The target is ThiS from Pseudomonadota, a small sulfur carrier protein involved in thiamine biosynthesis.

Target sequence: MRIQVNGRPREVTATTLQALLRELGYDDQKVGTALNQEFVRDKDRDSTPLQEGDAVEIVTPRQGG

The binder is a nanobody (VHH), numbered sequentially along its chain.

Starting design: QVQLVESGGGLVQAGGSLRLSCAASGSISSYPTIGWYRQAPGKQRELVAAIINGDGPLYADSVKGRFTLSRDNAKNTVYLQMNSLKPEDTAVYYCNVAGPKTYWGQGTQVTVSS

Structure prediction before any mutation:
Amino acid sequence: MRIQVNGRPREVTATTLQALLRELGYDDQKVGTALNQEFVRDKDRDSTPLQEGDAVEIVTPRQGG
Amino acid sequence: QVQLVESGGGLVQAGGSLRLSCAASGSISSYPTIGWYRQAPGKQRELVAAIINGDGPLYADSVKGRFTLSRDNAKNTVYLQMNSLKPEDTAVYYCNVAGPKTYWGQGTQVTVSS
């Protein structure tokens, strides 16, 4: 499916926010997430489905860069 | 109810700096989640920096090393220090707090000329 990740279009196979983090390589790292401008708690990510055209924002600690 | 007012935006040349402020009507220490978003013309609003459930600050990769989020609980104010600005940082910047309800400011325009 095609979504936006940090403002850029991306083709992904993930169907949940947690699966997306795993697909993008964030699964072992402290991250913050928002879906369509609403922050999503880490415990809610597995139950948060993605839809075509969704906007996902992923933020990480300064030193993680 | 919380009211948020952003300020500090303006026109600046590439390589310059700006400090955005977000003044809150009410105690921001009650809101463990605070963020800055931006929206450029023709683009979706994107998260730039946040403190989430007291954790952070956390940053988008596009601004790491250049932007610094901080807050001053005594002044009920959240700041975004923006250094080494680039034309692609041109956007309306919004602050936001999240808890049981989410509140947004009206936005402040930042324009970075080449």

The site comprises strand residues Gly32, Ala34, Glu57 and Val59 of the target, together with its loop residues Lys30, Val31, Gln37, Glu38, Phe39, Arg41, Thr60, Pro61 and Arg62. All structures and binding outcomes here are computed, and none has been measured. Each variant is made from the running best, initially the starting design, and compared with it.

Thr33Val, when placed in the running best, leaves predicted binding about where it was. This CDR1 residue packs on target Phe39 before and after, suggesting that the contact does not need the threonine hydroxyl. Binder Leu58 gains a contact with target Val31, while binder Leu47 loses its backbone hydrogen bond to target Glu57 and binder Ile52 leaves target Gly32. The mutation is not kept.

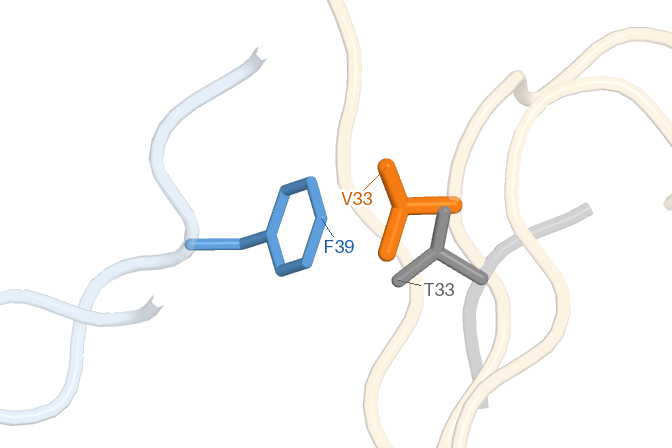
Thr33Val beside target Phe39, with the old side chain in gray, the new one in orange and target residues in blue. Only one of the repeated predictions is pictured each time, with dashes for its possible hydrogen bonds; only those that persist from model to model count as bonds in the text.

For the Pro57Val variant, predicted binding deteriorates. The CDR2 proline only grazes target Pro61 and Arg62, yet the variant cannot be placed on the target with confidence. Proline restricts the backbone, so its role may be to shape the loop.

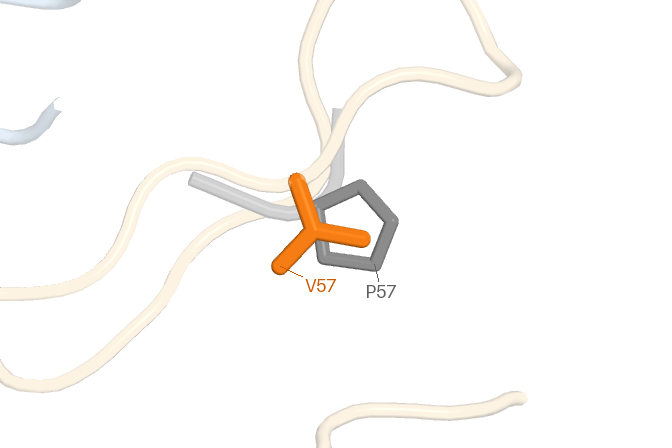
Pro57Val laid onto the earlier pose, with no target residue close enough to draw.

With Thr33Asn, Pro57Val and Thr102Met, the binder is expected to bind less tightly, and no reliable pose emerges. Position 33 becomes more polar beside target Phe39, and position 102 in CDR3, which only brushed target Glu38, becomes larger. Pro57Val is unfavorable alone, so the other two mutations cannot be judged.

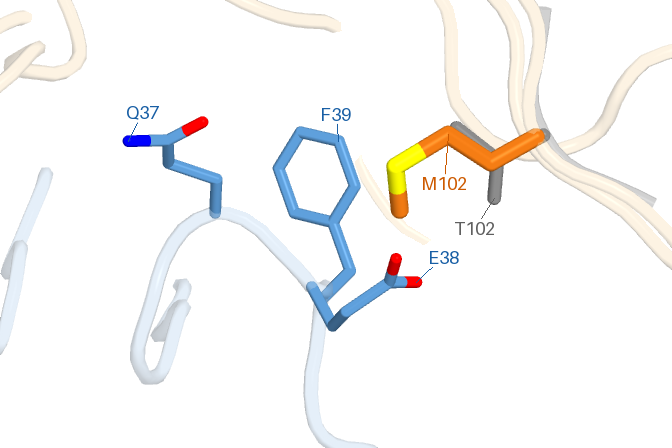
Thr102Met laid onto the earlier pose, with target Gln37, Glu38 and Phe39.

The prediction for Pro57Leu is that binding deteriorates. Leucine, like valine, leaves the placement of the binder uncertain. Neither hydrophobic side chain substitutes for the ring, which supports a conformational role for this proline.

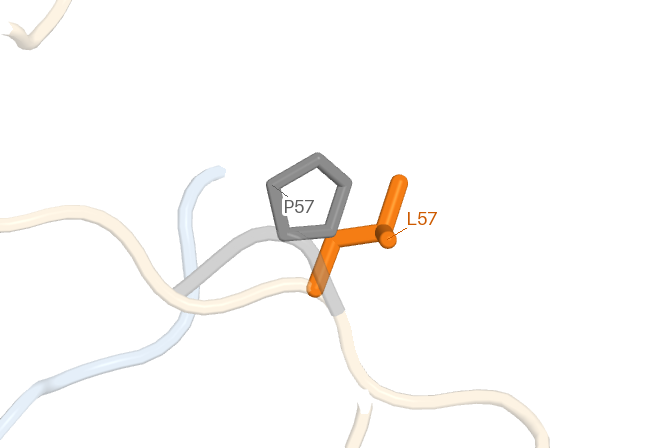
Pro57Leu, with no target residue near enough to show.

Tyr59Met is predicted to bind more weakly than the running best. In CDR2, Tyr59 forms a backbone-to-backbone hydrogen bond with target Thr60 and packs on target Arg62. The variant has no dependable pose, perhaps because flexible methionine lacks the flat face that tyrosine offers an arginine.

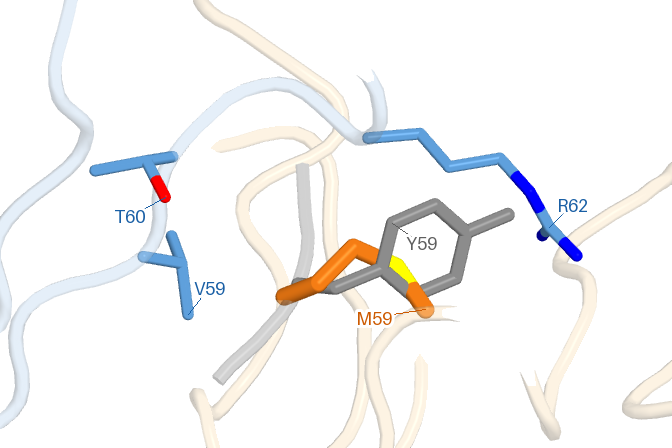
Tyr59Met overlaid on the earlier pose, with target Val59, Thr60 and Arg62.

Tyr59Trp, when placed in the running best, shifts predicted binding unfavorably, again without a well-defined complex. An aromatic ring alone therefore seems insufficient beside target Arg62. The size of tyrosine, or its hydroxyl, may also matter.

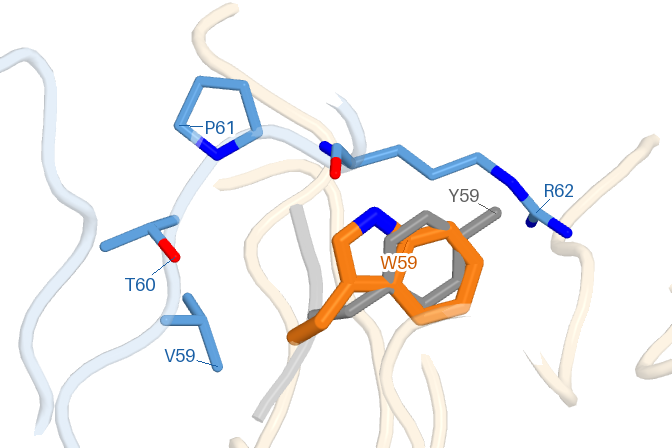
Tyr59Trp overlaid on the earlier pose, with target Val59, Thr60, Pro61 and Arg62.

For the Leu58Pro variant, binding to the target probably deteriorates. Leu58 in CDR2 packs along target Val59, Thr60 and Pro61, whereas the variant finds no settled position. Proline has less reach and could distort the backbone just ahead of the hydrogen bond made by binder Tyr59.

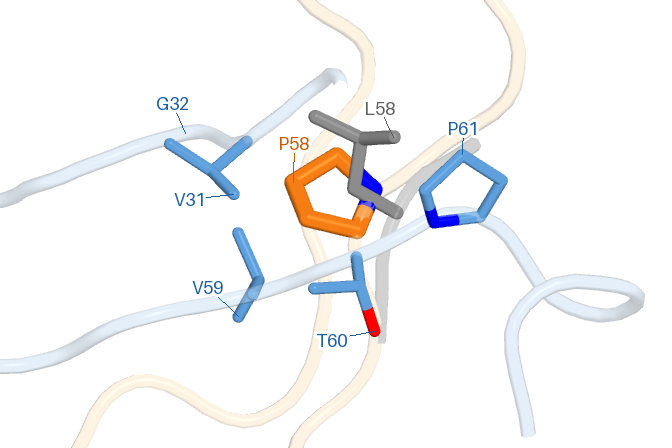
Leu58Pro in the earlier pose, with target Val31, Gly32, Val59, Thr60 and Pro61.

With Asp55Thr, Leu58Lys and Tyr59Asn, the binder is expected to bind less tightly, and its pose is unresolved. These CDR2 mutations remove the charge behind the Asp55 salt bridge to target Lys30, put a charge against target Val59 and Pro61, and take away the ring beside target Arg62. Any of these could contribute.

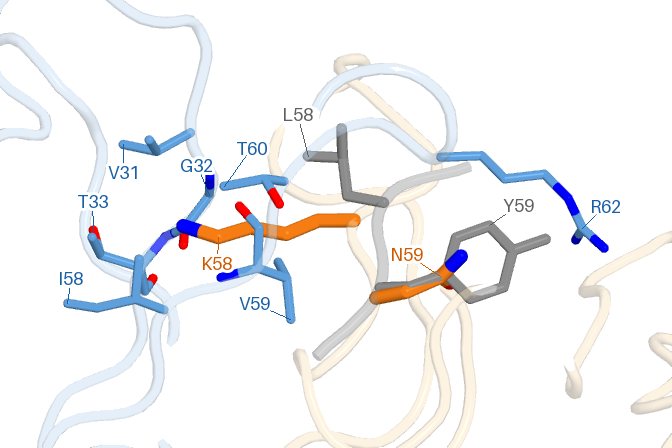
Leu58Lys and Tyr59Asn in the earlier pose, with target residues including Val59, Thr60 and Arg62.

For Leu58Gln, Tyr59Asn and Ala98Val together, the computed result is poorer binding, with no trustworthy placement. Polar amides replace the side chains that pack along the target from Val59 to Arg62, and CDR3 gains bulk beside target Phe39. Lost CDR2 packing is a plausible cause, although no mutation is isolated.

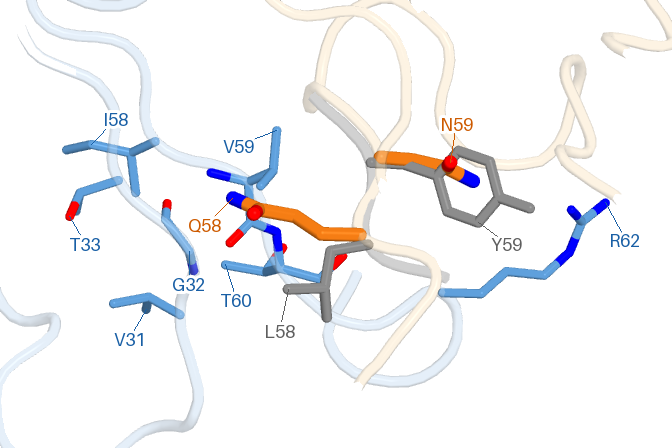
Leu58Gln and Tyr59Asn in the earlier pose, with target residues including Val59, Thr60 and Arg62.

Leu58Ile compares with the running best as a weaker predicted binder. Even this isomer leaves the pose in doubt. Isoleucine is similarly hydrophobic but branches closer to the backbone, so the fit against target Val59, Thr60 and Pro61 appears to depend on shape.

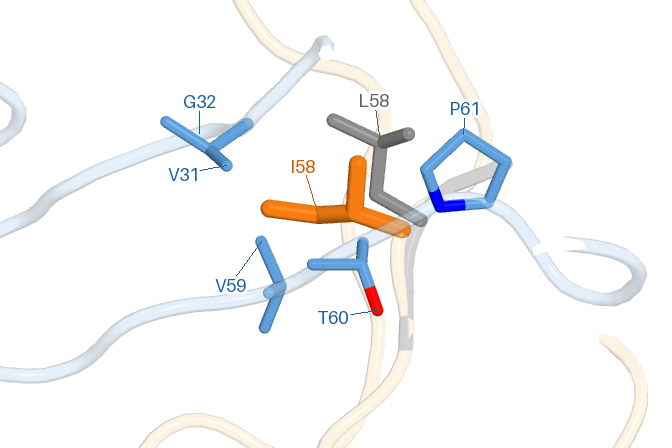
Leu58Ile laid onto the earlier pose, with target Val31, Gly32, Val59, Thr60 and Pro61.

Thr33Val, Gly54Asn and Thr102Ser, when placed in the running best, leave predicted binding roughly unchanged. Val33 still packs on target Phe39, position 54 in CDR2 makes no steady contact either way, and Ser102 gives up a marginal contact with target Glu38. Binder Leu58 gains target Lys30 and Val31. In the framework, Tyr37 and Leu47 stop packing on target Phe39, and Arg45 on target Gln37. These shifts may offset one another, and the starting design remains the running best.

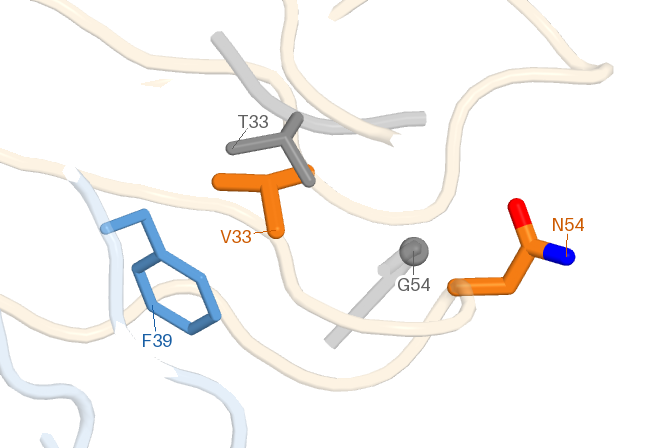
Thr33Val and Gly54Asn, with target Phe39.

For the Gly35Ala, Pro57Leu and Leu58Tyr variant, binding probably deteriorates, and no convincing complex forms in the prediction. Gly35 in CDR1 had little contact with target Phe39, while tyrosine adds bulk where leucine lay along target Val59 to Pro61. Pro57Leu is unfavorable by itself and could account for the result.

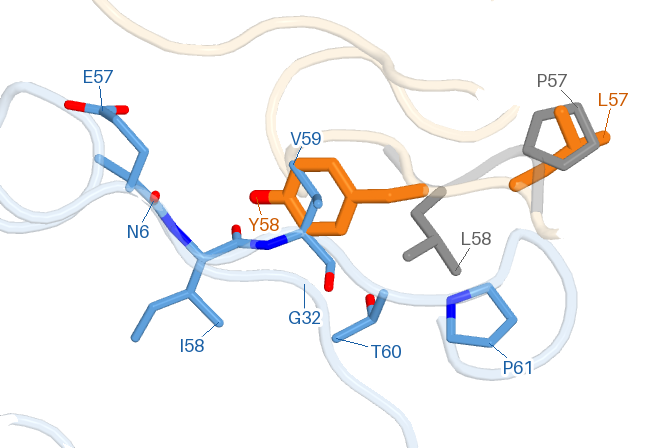
Leu58Tyr and Pro57Leu in the earlier pose, with target residues including Val59, Thr60 and Pro61.

With Asn53Asp, the binder is expected to bind more tightly. Asn53 in CDR2 has no steady target contact, whereas Asp53 packs on target Arg41. The two side chains are nearly the same size, so attraction between opposite charges is a likely explanation. Binder Glu46 also moves away from the like-charged target Glu57, although binder Leu47 loses its backbone hydrogen bond to that residue. This variant becomes the running best.

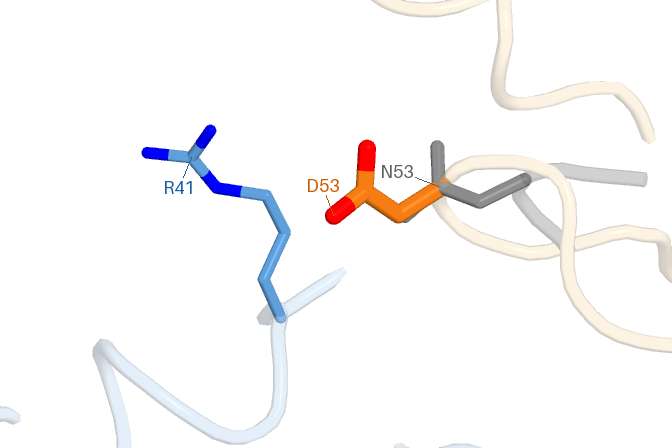
Asn53Asp beside target Arg41.

The prediction for Ala50Val, Ile52Phe and Asp53Glu, all in CDR2, is that binding holds about steady. Val50 keeps the contact with target Phe39, and Phe52 adds target Val40 to its packing on Gly32 and Phe39. Glu53 stays on target Arg41 and hydrogen bonds to the backbone of target Asp42. Binder Leu58 and Ala98 gain packing on target Val31 and Phe39, respectively. The added contacts bring no clear benefit, and the mutations are not kept.

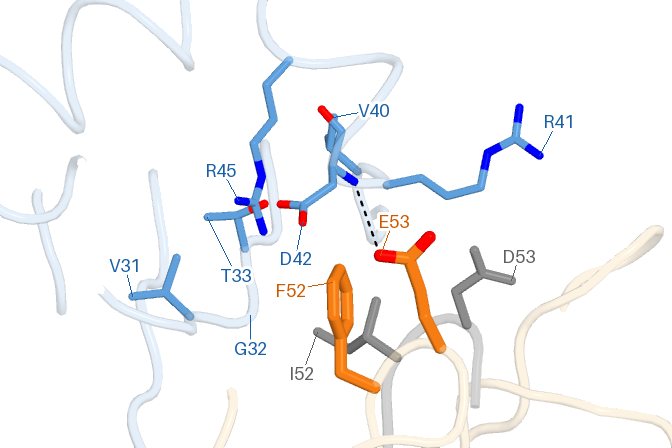
Ile52Phe and Asp53Glu, with target residues including Gly32, Val40, Arg41 and Asp42.

Relative to the running best, Tyr59Ala is predicted to be weaker. Alanine retains the backbone hydrogen bond with target Thr60 but loses the packing on target Arg62. Together with the methionine and tryptophan results, this suggests that the tyrosine side chain contributes something the backbone bond cannot supply.

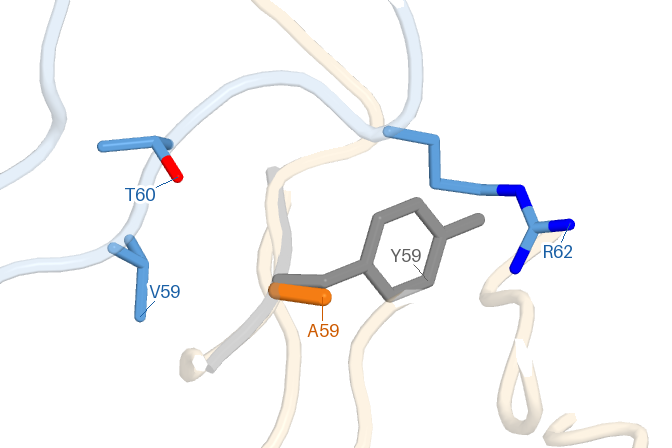
Tyr59Ala with target Val59, Thr60 and Arg62.

Gly56Glu, when placed in the running best, has little effect on predicted binding. The CDR2 glycine has no steady contact, while glutamate packs on target Pro61, and binder Leu58 reaches target Lys30. Against this, binder Ile52 and Asp53 stop packing on target Gly32 and Arg41, respectively, and binder Glu46 again approaches target Glu57. The mutation is not carried forward from this variant.

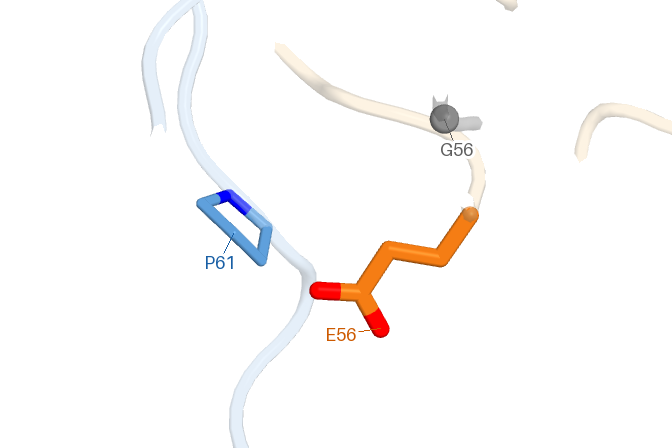
Gly56Glu beside target Pro61.

For the Ala98Gln variant, binding probably persists about unchanged. In the running best, this CDR3 alanine makes only slight contact with target Phe39. Glutamine packs on that residue and hydrogen bonds to its backbone, but the cost of ordering and desolvating a long polar side chain may cancel the gain. Ala98 stays.

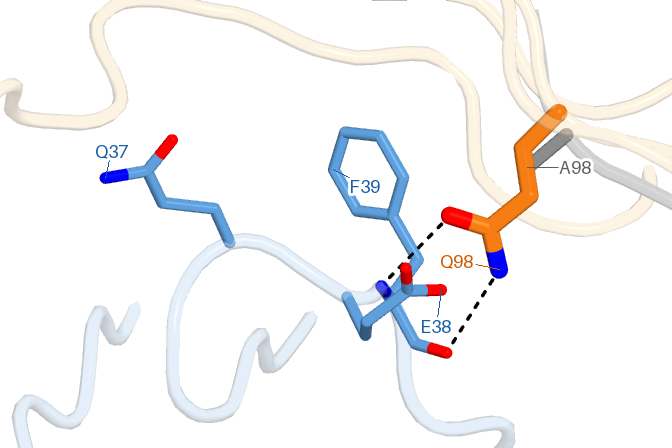
Ala98Gln with target Gln37, Glu38 and Phe39.

With Ile34Val, Ile52Val and Tyr59Ile, the binder is expected to bind less tightly and cannot be positioned reliably. Ile34 in CDR1 had no steady target contact, and Ile52 packed on target Gly32 and Phe39. Losing the tyrosine beside target Arg62 is the likeliest cause, given the single mutations at position 59, but the effects are not separated.

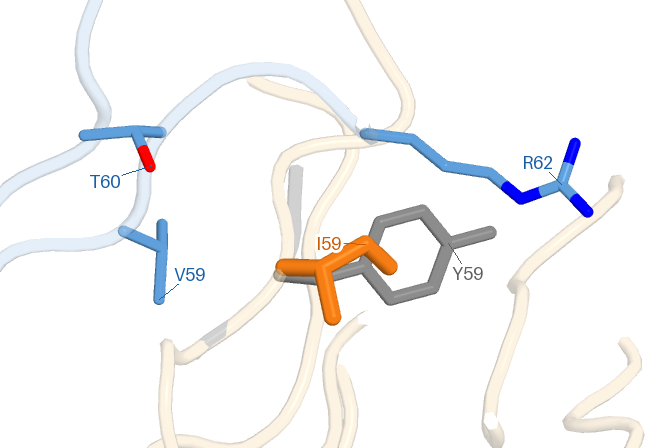
Tyr59Ile with target Val59, Thr60 and Arg62.

For Thr33Val, Ile52Val and Gly56Glu together, predicted binding improves greatly. Val33 packs on target Arg41 as well as Phe39, the shorter Val52 keeps target Phe39 but leaves Gly32, and Glu56 packs on target Pro61. Binder Pro32 also reaches target Arg41, and binder Leu47 regains its backbone hydrogen bond to target Glu57, although binder Glu46 is again near that like charge. Binder Tyr37 and Ala50 stop packing on target Phe39, and binder Asp53 on target Arg41.

Thr33Val and Gly56Glu are each about neutral alone, and Ile52Val is never tested alone, so the gain belongs to the combination. The smaller residue at position 52 may let the loops settle differently around target Phe39 and Arg41. All three mutations are kept.

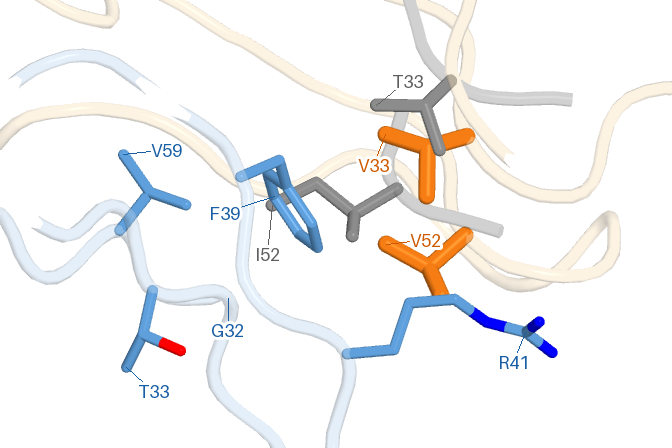
Ile52Val and Thr33Val, with target residues including Gly32, Phe39 and Arg41.

The overall best design carries Thr33Val, Ile52Val, Asn53Asp and Gly56Glu. It is predicted to bind far better than the starting design, with a confidently modelled interface in which binder Asp53 forms a salt bridge with target Arg41.

Final design: QVQLVESGGGLVQAGGSLRLSCAASGSISSYPVIGWYRQAPGKQRELVAAIVDGDEPLYADSVKGRFTLSRDNAKNTVYLQMNSLKPEDTAVYYCNVAGPKTYWGQGTQVTVSS

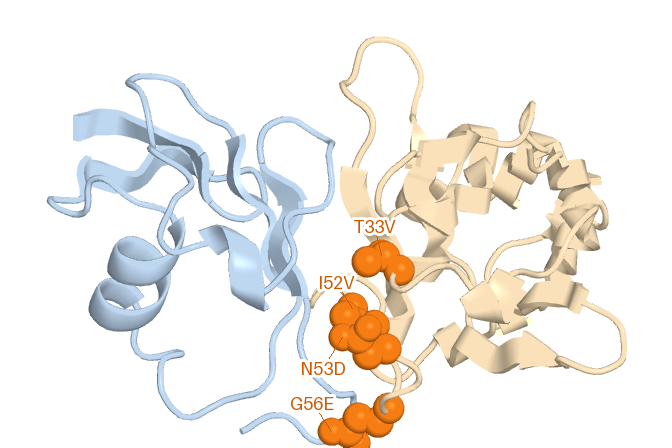
The whole final complex, with the target in pale blue, the binder in pale orange and side chains that differ from the start as orange spheres.

The predictions favor a binder that covers target Phe39 with aliphatic side chains, here Val33, Leu47 and Val52, while binder Tyr37 hydrogen bonds to its backbone. They favor acidic partners for the flanking positive charges, with binder Asp53 at target Arg41 and binder Asp55 at target Lys30, although Asp55 is never varied alone. Along target Val59 to Arg62, the preferred arrangement is binder Leu58 for close packing and Tyr59 for both its backbone bond and its ring, apparently held in place by Pro57. Binder Glu56 adds packing on target Pro61, and framework Lys64 hydrogen bonds to target Thr60 and the Pro61 backbone.

The main thing to avoid is replacing binder Pro57, Leu58 or Tyr59, since every variant that does so is predicted to bind less well, even when the change is conservative. Larger side chains at binder positions 50, 52 and 98 are tolerated near target Phe39 in some variants, but show no clear predicted gain.